# Binding the edge of a leucine-rich repeat domain

An exposed strand edge poses two chemical problems: its backbone needs hydrogen-bond partners, and the greasy side chains beside it need cover from water. Here such an edge, flanked by loops, belongs to a leucine-rich repeat domain-containing protein from Triparma, and the binder is a 94-residue minibinder. All structures and outcomes below are computational predictions, and none has been measured in an experiment.

Target sequence: MERMKQVTRVVFLLNITKVGDWACYNAPNLVVVDIPEGITNIGYAYFYCCSSLKEIKFPKSLTSIGEASFQSCSSLEQVDLLHTKVQELGDYAFYFCTSLREVKIPDSLQTFGYDVFCKCSNLVPSDIGIGYGHDVSKVVAYLRSIQ

Starting binder: MPNLVELQIVERDGKLYLKKNTHLKLKSGKEIDGNEESEIPSDPIADILLYAAYEVFDKAGDDIDSFIILLTDKDGNKYRADVTPDEIILKDDN

Structure prediction before any mutation:
Amino acid sequence: MERMKQVTRVVFLLNITKVGDWACYNAPNLVVVDIPEGITNIGYAYFYCCSSLKEIKFPKSLTSIGEASFQSCSSLEQVDLLHTKVQELGDYAFYFCTSLREVKIPDSLQTFGYDVFCKCSNLVPSDIGIGYGHDVSKVVAYLRSIQ
Amino acid sequence: MPNLVELQIVERDGKLYLKKNTHLKLKSGKEIDGNEESEIPSDPIADILLYAAYEVFDKAGDDIDSFIILLTDKDGNKYRADVTPDEIILKDDN
Repeated sequence: MERMKQVTRVVFLLNITKVGDWACYNAPNLVVVDIPEGITNIGYAYFYCCSSLKEIKFPKSLTSIGEASFQSCSSLEQVDLLHTKVQELGDYAFYFCTSLREVKIPDSLQTFGYDVFCKCSNLVPSDIGIGYGHDVSKVVAYLRSIQ
Repeated sequence: MPNLVELQIVERDGKLYLKKNTHLKLKSGKEIDGNEESEIPSDPIADILLYAAYEVFDKAGDDIDSFIILLTDKDGNKYRADVTPDEIILKDDN
């Protein structure tokens, strides 16, 4: 079910440390989200299928991105985690982000799940993407080499 | 009087409940007024505010432009969502 068909922007000005699971999923016209400083985790499927989401700003405090949290964010173009504390990317975190062409990977990244960048057809050259989604470590190594 | 949803989280017998008082006058002239209470899980504050905004949009569709959601948690902390056609702003309301 589509949520908030009119809304293009959600602004979190709360003094909070966590968000839950699913809360913003399937918001078809959501374009911009700023995640507040202090948040350490983006939960399971939080922005699942936000097909118009183009721009997201991650807090420096972020340590993990949950399973499927940005799955099918088909308009998302860039993900900048360089200055975050992210150690973990969950299974399918950016699965089917078909417009994603740039991901900046932080030095802190230690673990990544299954198919994190599967179907991100504009992110890596096709020869790196052979076995697409099965070889997240090759995608991460490539992204680090060009940032 | 603005279009308003007032939420209060109360704890009884180790369980959390959300009291919801809805006061909306839509562009068509229709009114949505109500008092409800339901048991809720221990959701983060941002999520509770977003769910309440979703419910207004589900009920009112394009017949509403702007509304405010006010939330008091079980410890008396206050939060709000200012909702317009384009955006939702979630903030502390101290």

The binder pairs its sixth strand with target residues 9 to 13 and lays its first helix alongside. Each design is compared with the template, the best design so far. Residues belong to the binder unless assigned to the target.

## Leu50 to Val, Pro85 to Ala and Ile88 to Thr

Helix residue Leu50 grazes target Phe12 and its surroundings, and loop residue Pro85 brushes target Gln6 and Val7. Ile88, in the pairing strand, packs against target Met4 and Val7. This design is expected to be a much weaker binder, and it cannot be placed reliably. Lost hydrophobic bulk or a looser loop could be responsible, but the swaps cannot be judged separately.

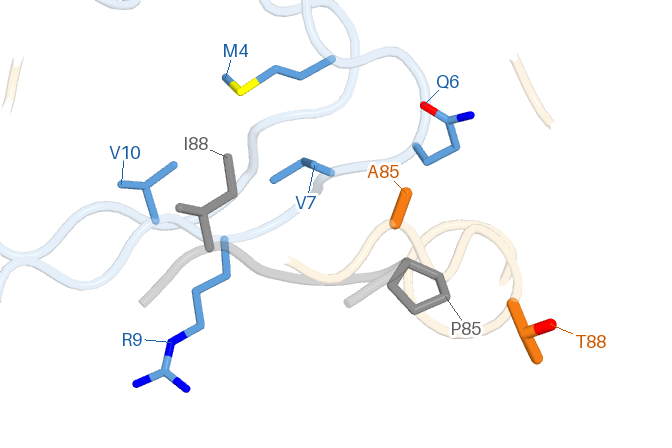
Ile88 to Thr and Pro85 to Ala, overlaid on the template's pose near target Met4, Gln6 and Val7, with old side chains gray, new ones orange and target residues blue. Throughout, dashed lines are the polar contacts of just the one model drawn; some don't hold up in repeat predictions, and the text doesn't count them.

## Tyr54 to Arg

From the helix, Tyr54 rests against target Arg3, Met4 and Ala23 and hydrogen-bonds to the backbone of target Ala23 and Cys24. The arginine design underperforms in silico. Its placement is uncertain, but a flexible cation may be a poor substitute for a flat ring, especially beside target Arg3.

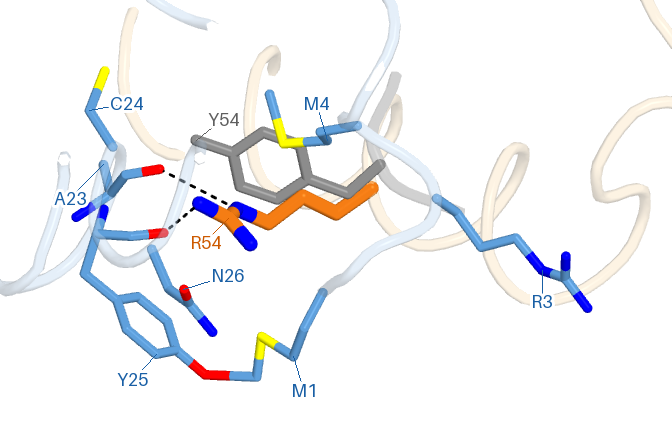
Tyr54 to Arg near target Arg3, Met4, Ala23 and Cys24.

## Tyr79 to Glu

Tyr79, on the fifth strand, makes only glancing contact with target Leu14. Glutamate here gives a poorer predicted binder. Glu79 packs against that leucine and Leu90 gains a backbone hydrogen bond to it, while Asp92 loses its bond to target Asn15. That loss, or placing a charge beside a hydrophobic side chain, may outweigh the gains.

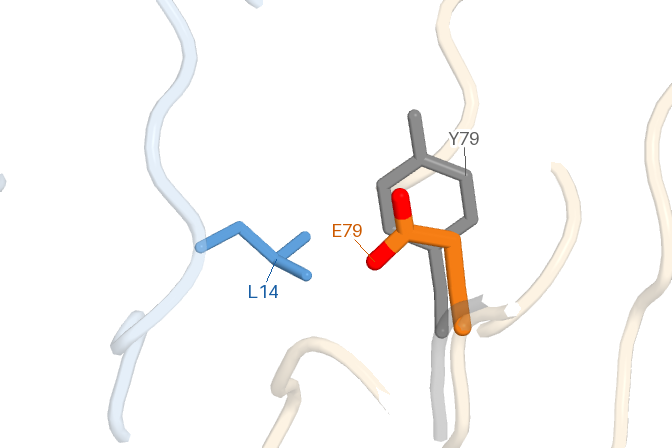
Tyr79 to Glu beside target Leu14.

## Asp47 to Ser

Asp47, in the helix, hydrogen-bonds to the backbone of target Gly20 and the side chain of target Tyr46, and touches target Ala23. The swap is expected to reduce affinity sharply. No dependable binding geometry emerges. Serine, short and neutral, probably cannot bridge both partners as the carboxylate does.

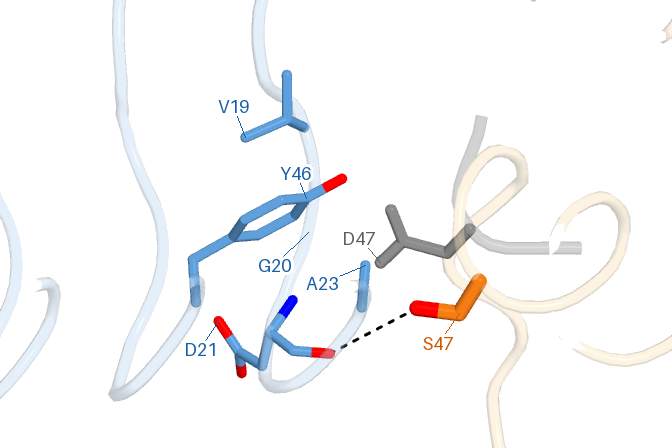
Asp47 to Ser near target Gly20, Ala23 and Tyr46.

## Phe57 to Leu, Ile89 to Ser and Leu90 to Ile

Phe57, in the helix, covers target Met4, Gln6 and Val7. In the pairing strand, Ile89 lies against target Val11 and Leu13, and Leu90 against target Phe12 and Leu14. Together the swaps make a poorer predicted binder, with no well-defined pose. All three shrink or reshape hydrophobic side chains, so any of them might contribute.

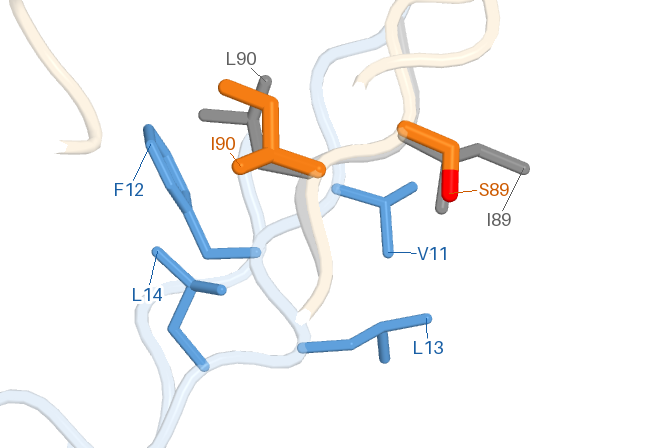
Leu90 to Ile and Ile89 to Ser along target Val11 to Leu14.

## Leu90 to Tyr

Besides its side-chain packing, Leu90 forms backbone hydrogen bonds with target Val11 and Leu13. With tyrosine, the design underperforms badly in silico. The complex is too uncertain to inspect, though the ring may be too large for the space beside target Phe12 and Leu14.

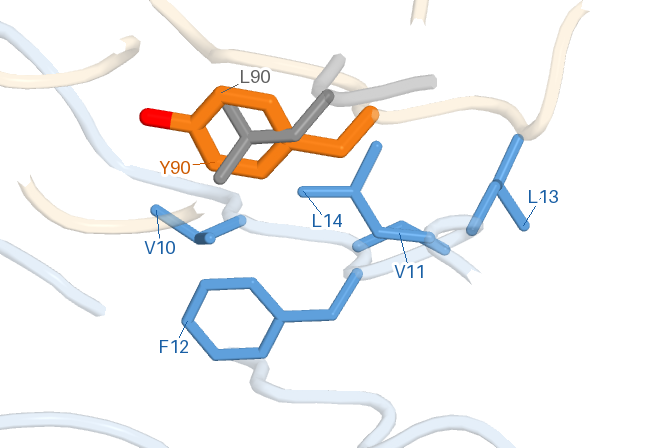
Leu90 to Tyr near target Val11, Phe12, Leu13 and Leu14.

## Asp47 to Glu

This swap lengthens by one carbon the side chain that links target Gly20 and Tyr46. The result is expected to be a far weaker binder, and its pose is unresolved. Since serine also fares poorly, the site seems to need a carboxylate at just the reach of aspartate.

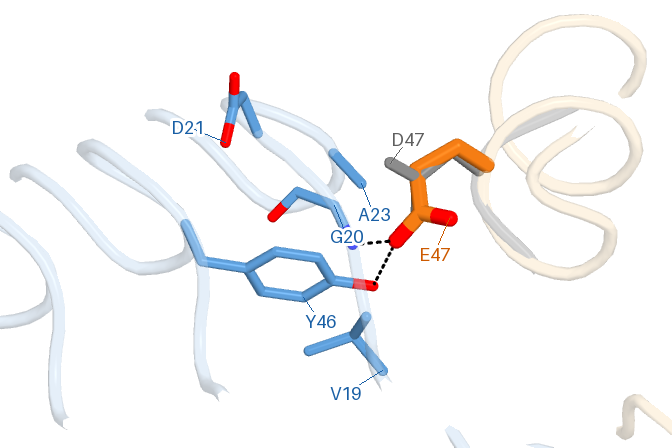
Asp47 to Glu near target Gly20, Ala23 and Tyr46.

## Pro44 to Tyr

Pro44, in the loop before the helix, sits against target Lys18, Val19 and Gly20. Tyrosine is expected to enhance affinity greatly, and this design becomes the template. Tyr44 touches the same three residues, and neighboring Ile45 now reaches target Leu14. A broad ring probably covers the exposed glycine backbone and the lysine's carbon chain more fully than proline can.

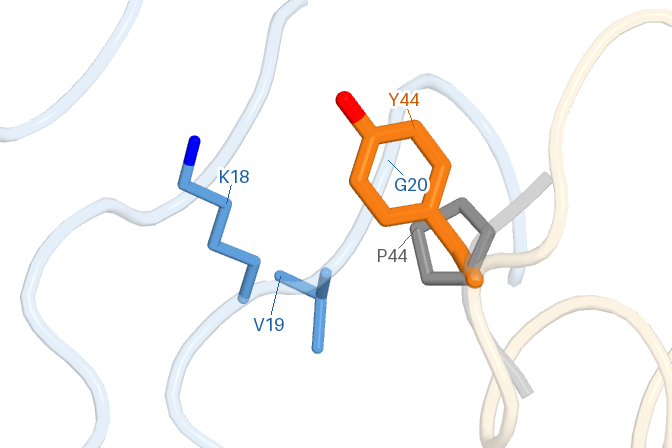
Pro44 to Tyr against target Lys18, Val19 and Gly20.

## Glu55 to Asp, Leu71 to Ala and Asp86 to Thr

Neither Glu55 in the helix nor Leu71 in the fourth strand has lasting contact with the target. Asp86, just before the pairing strand, hydrogen-bonds through its backbone to target Thr8 and Arg9. The design outperforms the template in silico, so all three swaps are carried forward.

Thr86 keeps those bonds and Pro85 adds a backbone bond to target Val7, while Ile45 and Tyr79 slip off target Leu14. Threonine favors an extended backbone and might lengthen the pairing, but no swap is tested alone.

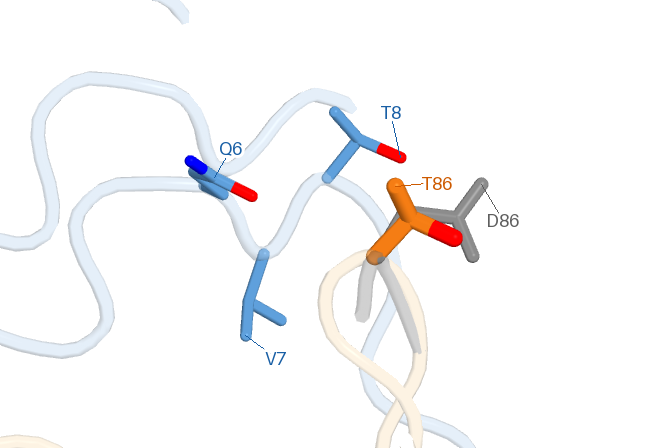
Asp86 to Thr beside target Gln6, Val7 and Thr8.

## Tyr54 to Arg, with Tyr44 in place

In this template, Tyr54 packs against target Arg3, Met4 and Ala23 and hydrogen-bonds to the last one's backbone. Arginine is expected to reduce affinity. Arg54 touches target Met1, Arg3, Met4 and Tyr25 and bonds to the backbone of target Ala23 and Tyr25, while Ile88 loses target Met4. These wider contacts may not repay the cost of immobilizing a long, charged chain.

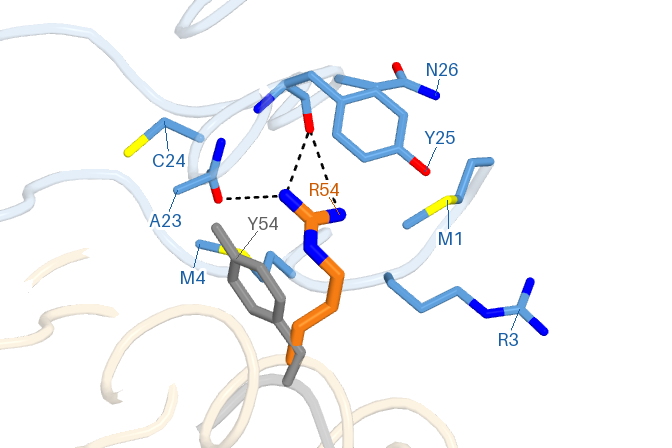
Tyr54 to Arg among target Met1, Arg3, Met4, Ala23 and Tyr25.

## Asp62 to Gln

Loop residue Asp62 only skims target Gln6. Predicted binding is essentially unchanged, and the template stays. Gln62 is just as peripheral, so the charge here probably matters little.

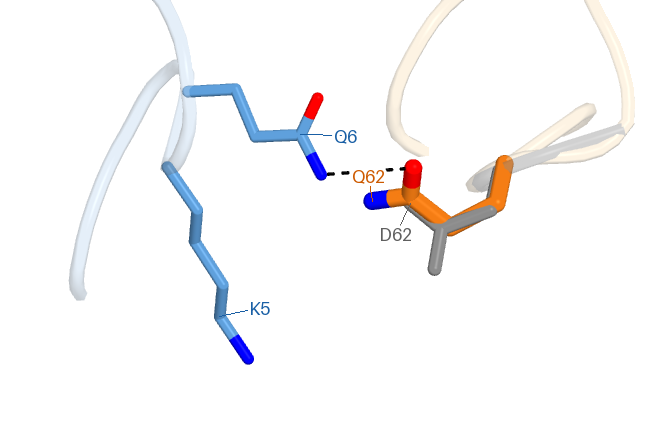
Asp62 to Gln near target Lys5 and Gln6.

## Leu90 to Ile

Leu90, lying against target Phe12 and Leu14, is now exchanged for its isomer alone. The design is expected to be a weaker binder. Ile90 retains the packing partners and backbone bonds, and Leu50 and Tyr79 even gain contacts with target Phe12 and Leu14, respectively. The contacts do not explain the decline; branching nearer the backbone may simply fit less well.

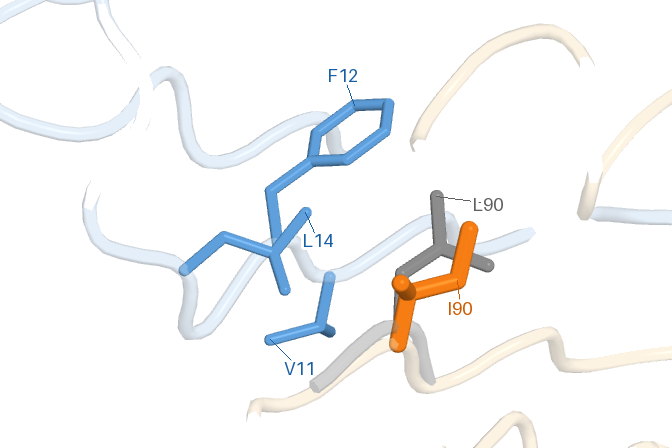
Leu90 to Ile near target Val11, Phe12 and Leu14.

## Leu90 to Trp

The same leucine, beside target Phe12 and Leu14, gives way to the largest side chain. This is a far poorer predicted binder, with no trustworthy pose. As with tyrosine, a bulky ring plausibly pushes the paired strands apart.

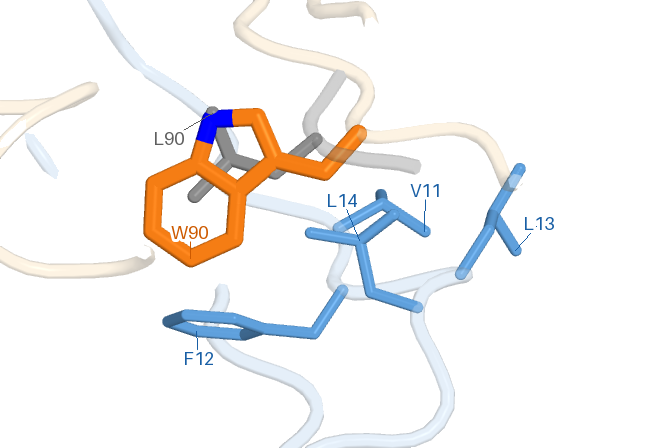
Leu90 to Trp along target Val11 to Leu14.

## Ile88 to Tyr

Ile88 packs against target Met4 and Val7, and its backbone pairs with target Arg9 and Val11. The tyrosine design is a better predicted binder and becomes the template.

Tyr88 preserves the pairing and covers target Val7 and Val10. Tyr54 shifts from target Met4 to Lys5 and Phe57 leaves target Val7, while Leu50 gains target Ala23 and Tyr79 regains target Leu14. There seems to be room here for a ring that shields both valines.

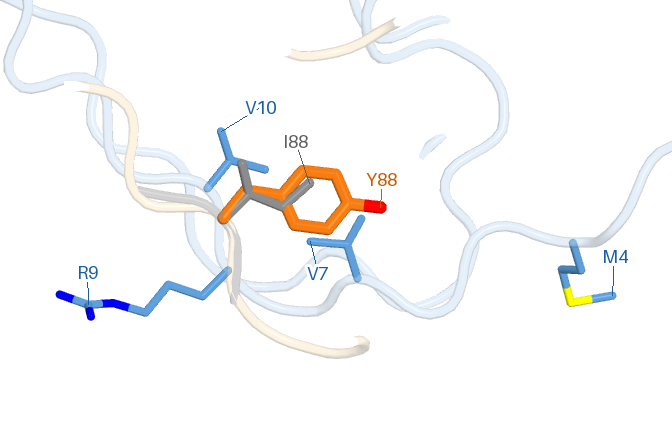
Ile88 to Tyr among target Met4, Val7, Arg9 and Val10.

## Tyr44 to Glu

Tyr44 lies across target Lys18, Val19 and Gly20. Glutamate is expected to reduce affinity substantially. Glu44 forms a salt bridge with the lysine but abandons the other two residues, and farther away Tyr88 loses target Val10. An exposed ion pair, competing with water, is probably worth less than the surface the ring buries.

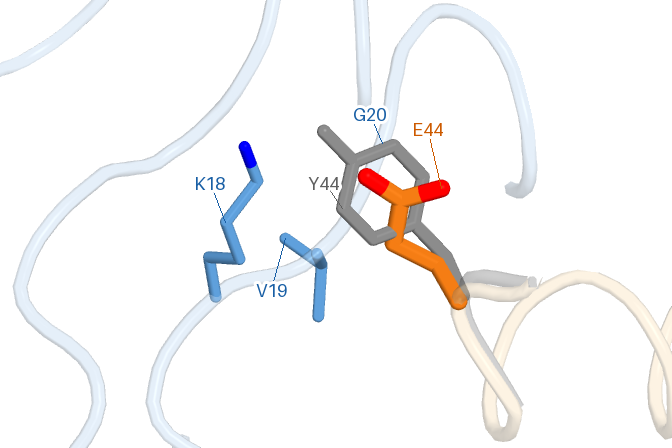
Tyr44 to Glu beside target Lys18, Val19 and Gly20.

## Pro85 to Leu

Pro85 makes a backbone hydrogen bond with target Val7. The leucine design underperforms by a wide margin in silico, and its position on the target is uncertain. Proline's restricted backbone may help shape the loop leading into the pairing strand.

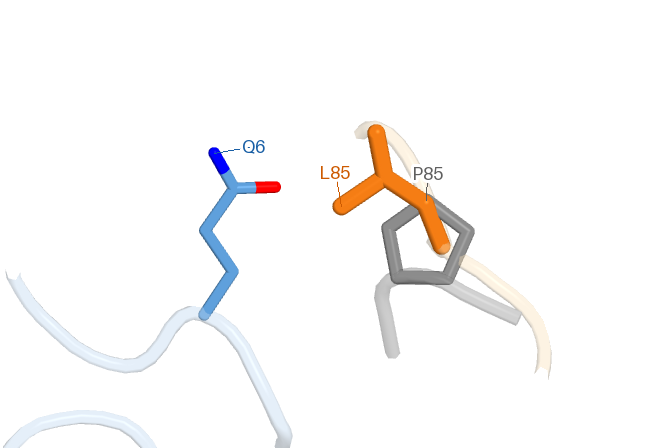
Pro85 to Leu, overlaid on the template's pose near target Gln6.

## Tyr54 to Arg, Pro85 to Leu and Tyr88 to Ile

Tyr54 touches target Lys5 and bonds to the backbone of target Ala23, Pro85 bonds to target Val7, and Tyr88 covers target Val7 and Val10. The combination is expected to be a weaker binder.

Arg54 reaches target Met4 and Tyr25, but Leu85 lacks the bond to target Val7, and Ile88 misses target Val10. Each new residue is also the less favored one in single-swap comparisons. Yet the predicted loss is smaller than with Leu85 alone, suggesting that the effects do not simply add.

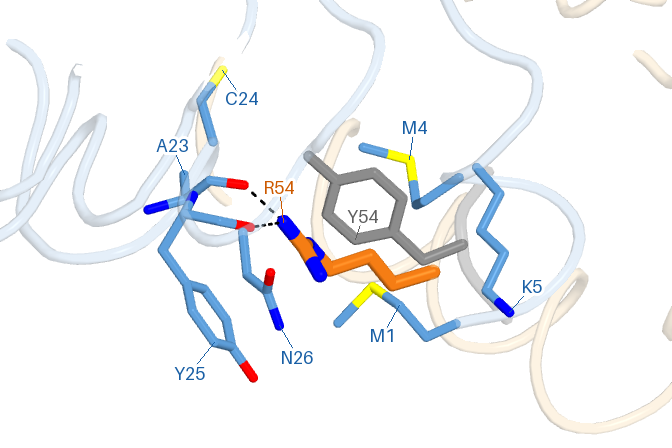
Tyr54 to Arg near target Met4, Lys5, Ala23 and Tyr25.

## Lys91 to Arg

Lys91, in the pairing strand, leans on target Leu13. The design performs on a par with the template in silico, and lysine is retained. Arg91 makes the same contact, presumably through the carbon chain that both residues offer.

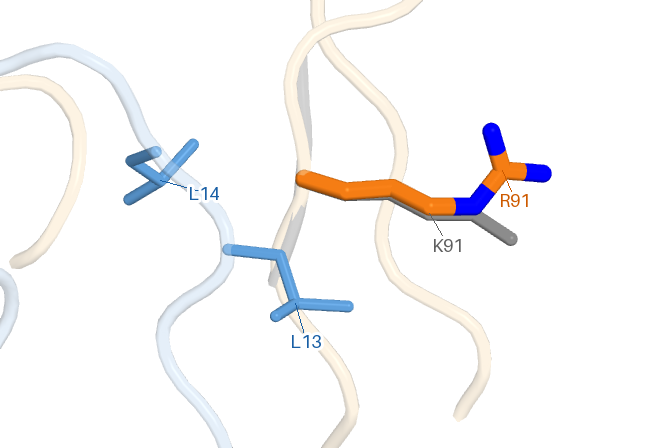
Lys91 to Arg beside target Leu13 and Leu14.

## What this target asks of a binder

The best design carries Pro44 to Tyr, Glu55 to Asp, Leu71 to Ala, Asp86 to Thr and Ile88 to Tyr. It is expected to be a much stronger binder than the starting design, and its modelled interface is well defined.

Final binder: MPNLVELQIVERDGKLYLKKNTHLKLKSGKEIDGNEESEIPSDYIADILLYAAYDVFDKAGDDIDSFIILATDKDGNKYRADVTPTEYILKDDN

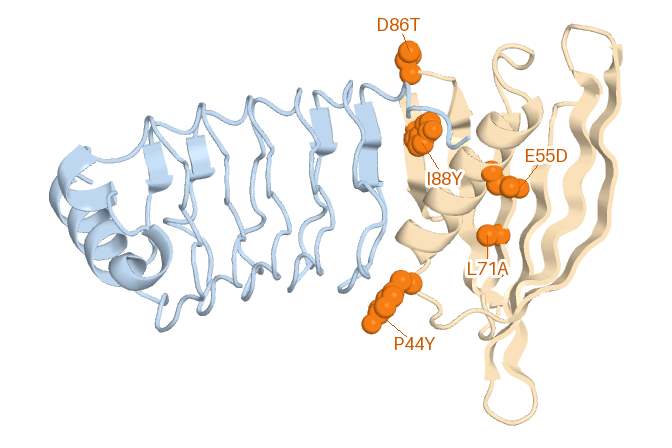
The final complex, with the target pale blue, the binder pale orange and side chains that differ from the start as orange spheres.

The predictions favor backbone pairing from binder positions 85 to 92 along target Val7 to Leu13, with proline at 85 and a salt bridge from Glu87 to target Arg9 in the final model. They favor tyrosine at 44 over target Lys18 to Gly20, at 88 over target Val7 and Val10, at 54 beside target Ala23, and at 79 against target Leu14.

Two positions appear especially selective: aspartate at 47, bridging target Gly20 and Tyr46, and leucine at 90, against target Phe12 and Leu14. Positions 62 and 91 tolerate the swaps tried. The predictions argue against rings or isoleucine at 90, serine or glutamate at 47, leucine at 85, and charged replacements for the tyrosines at 44, 54 and 79, even when these bring new contacts.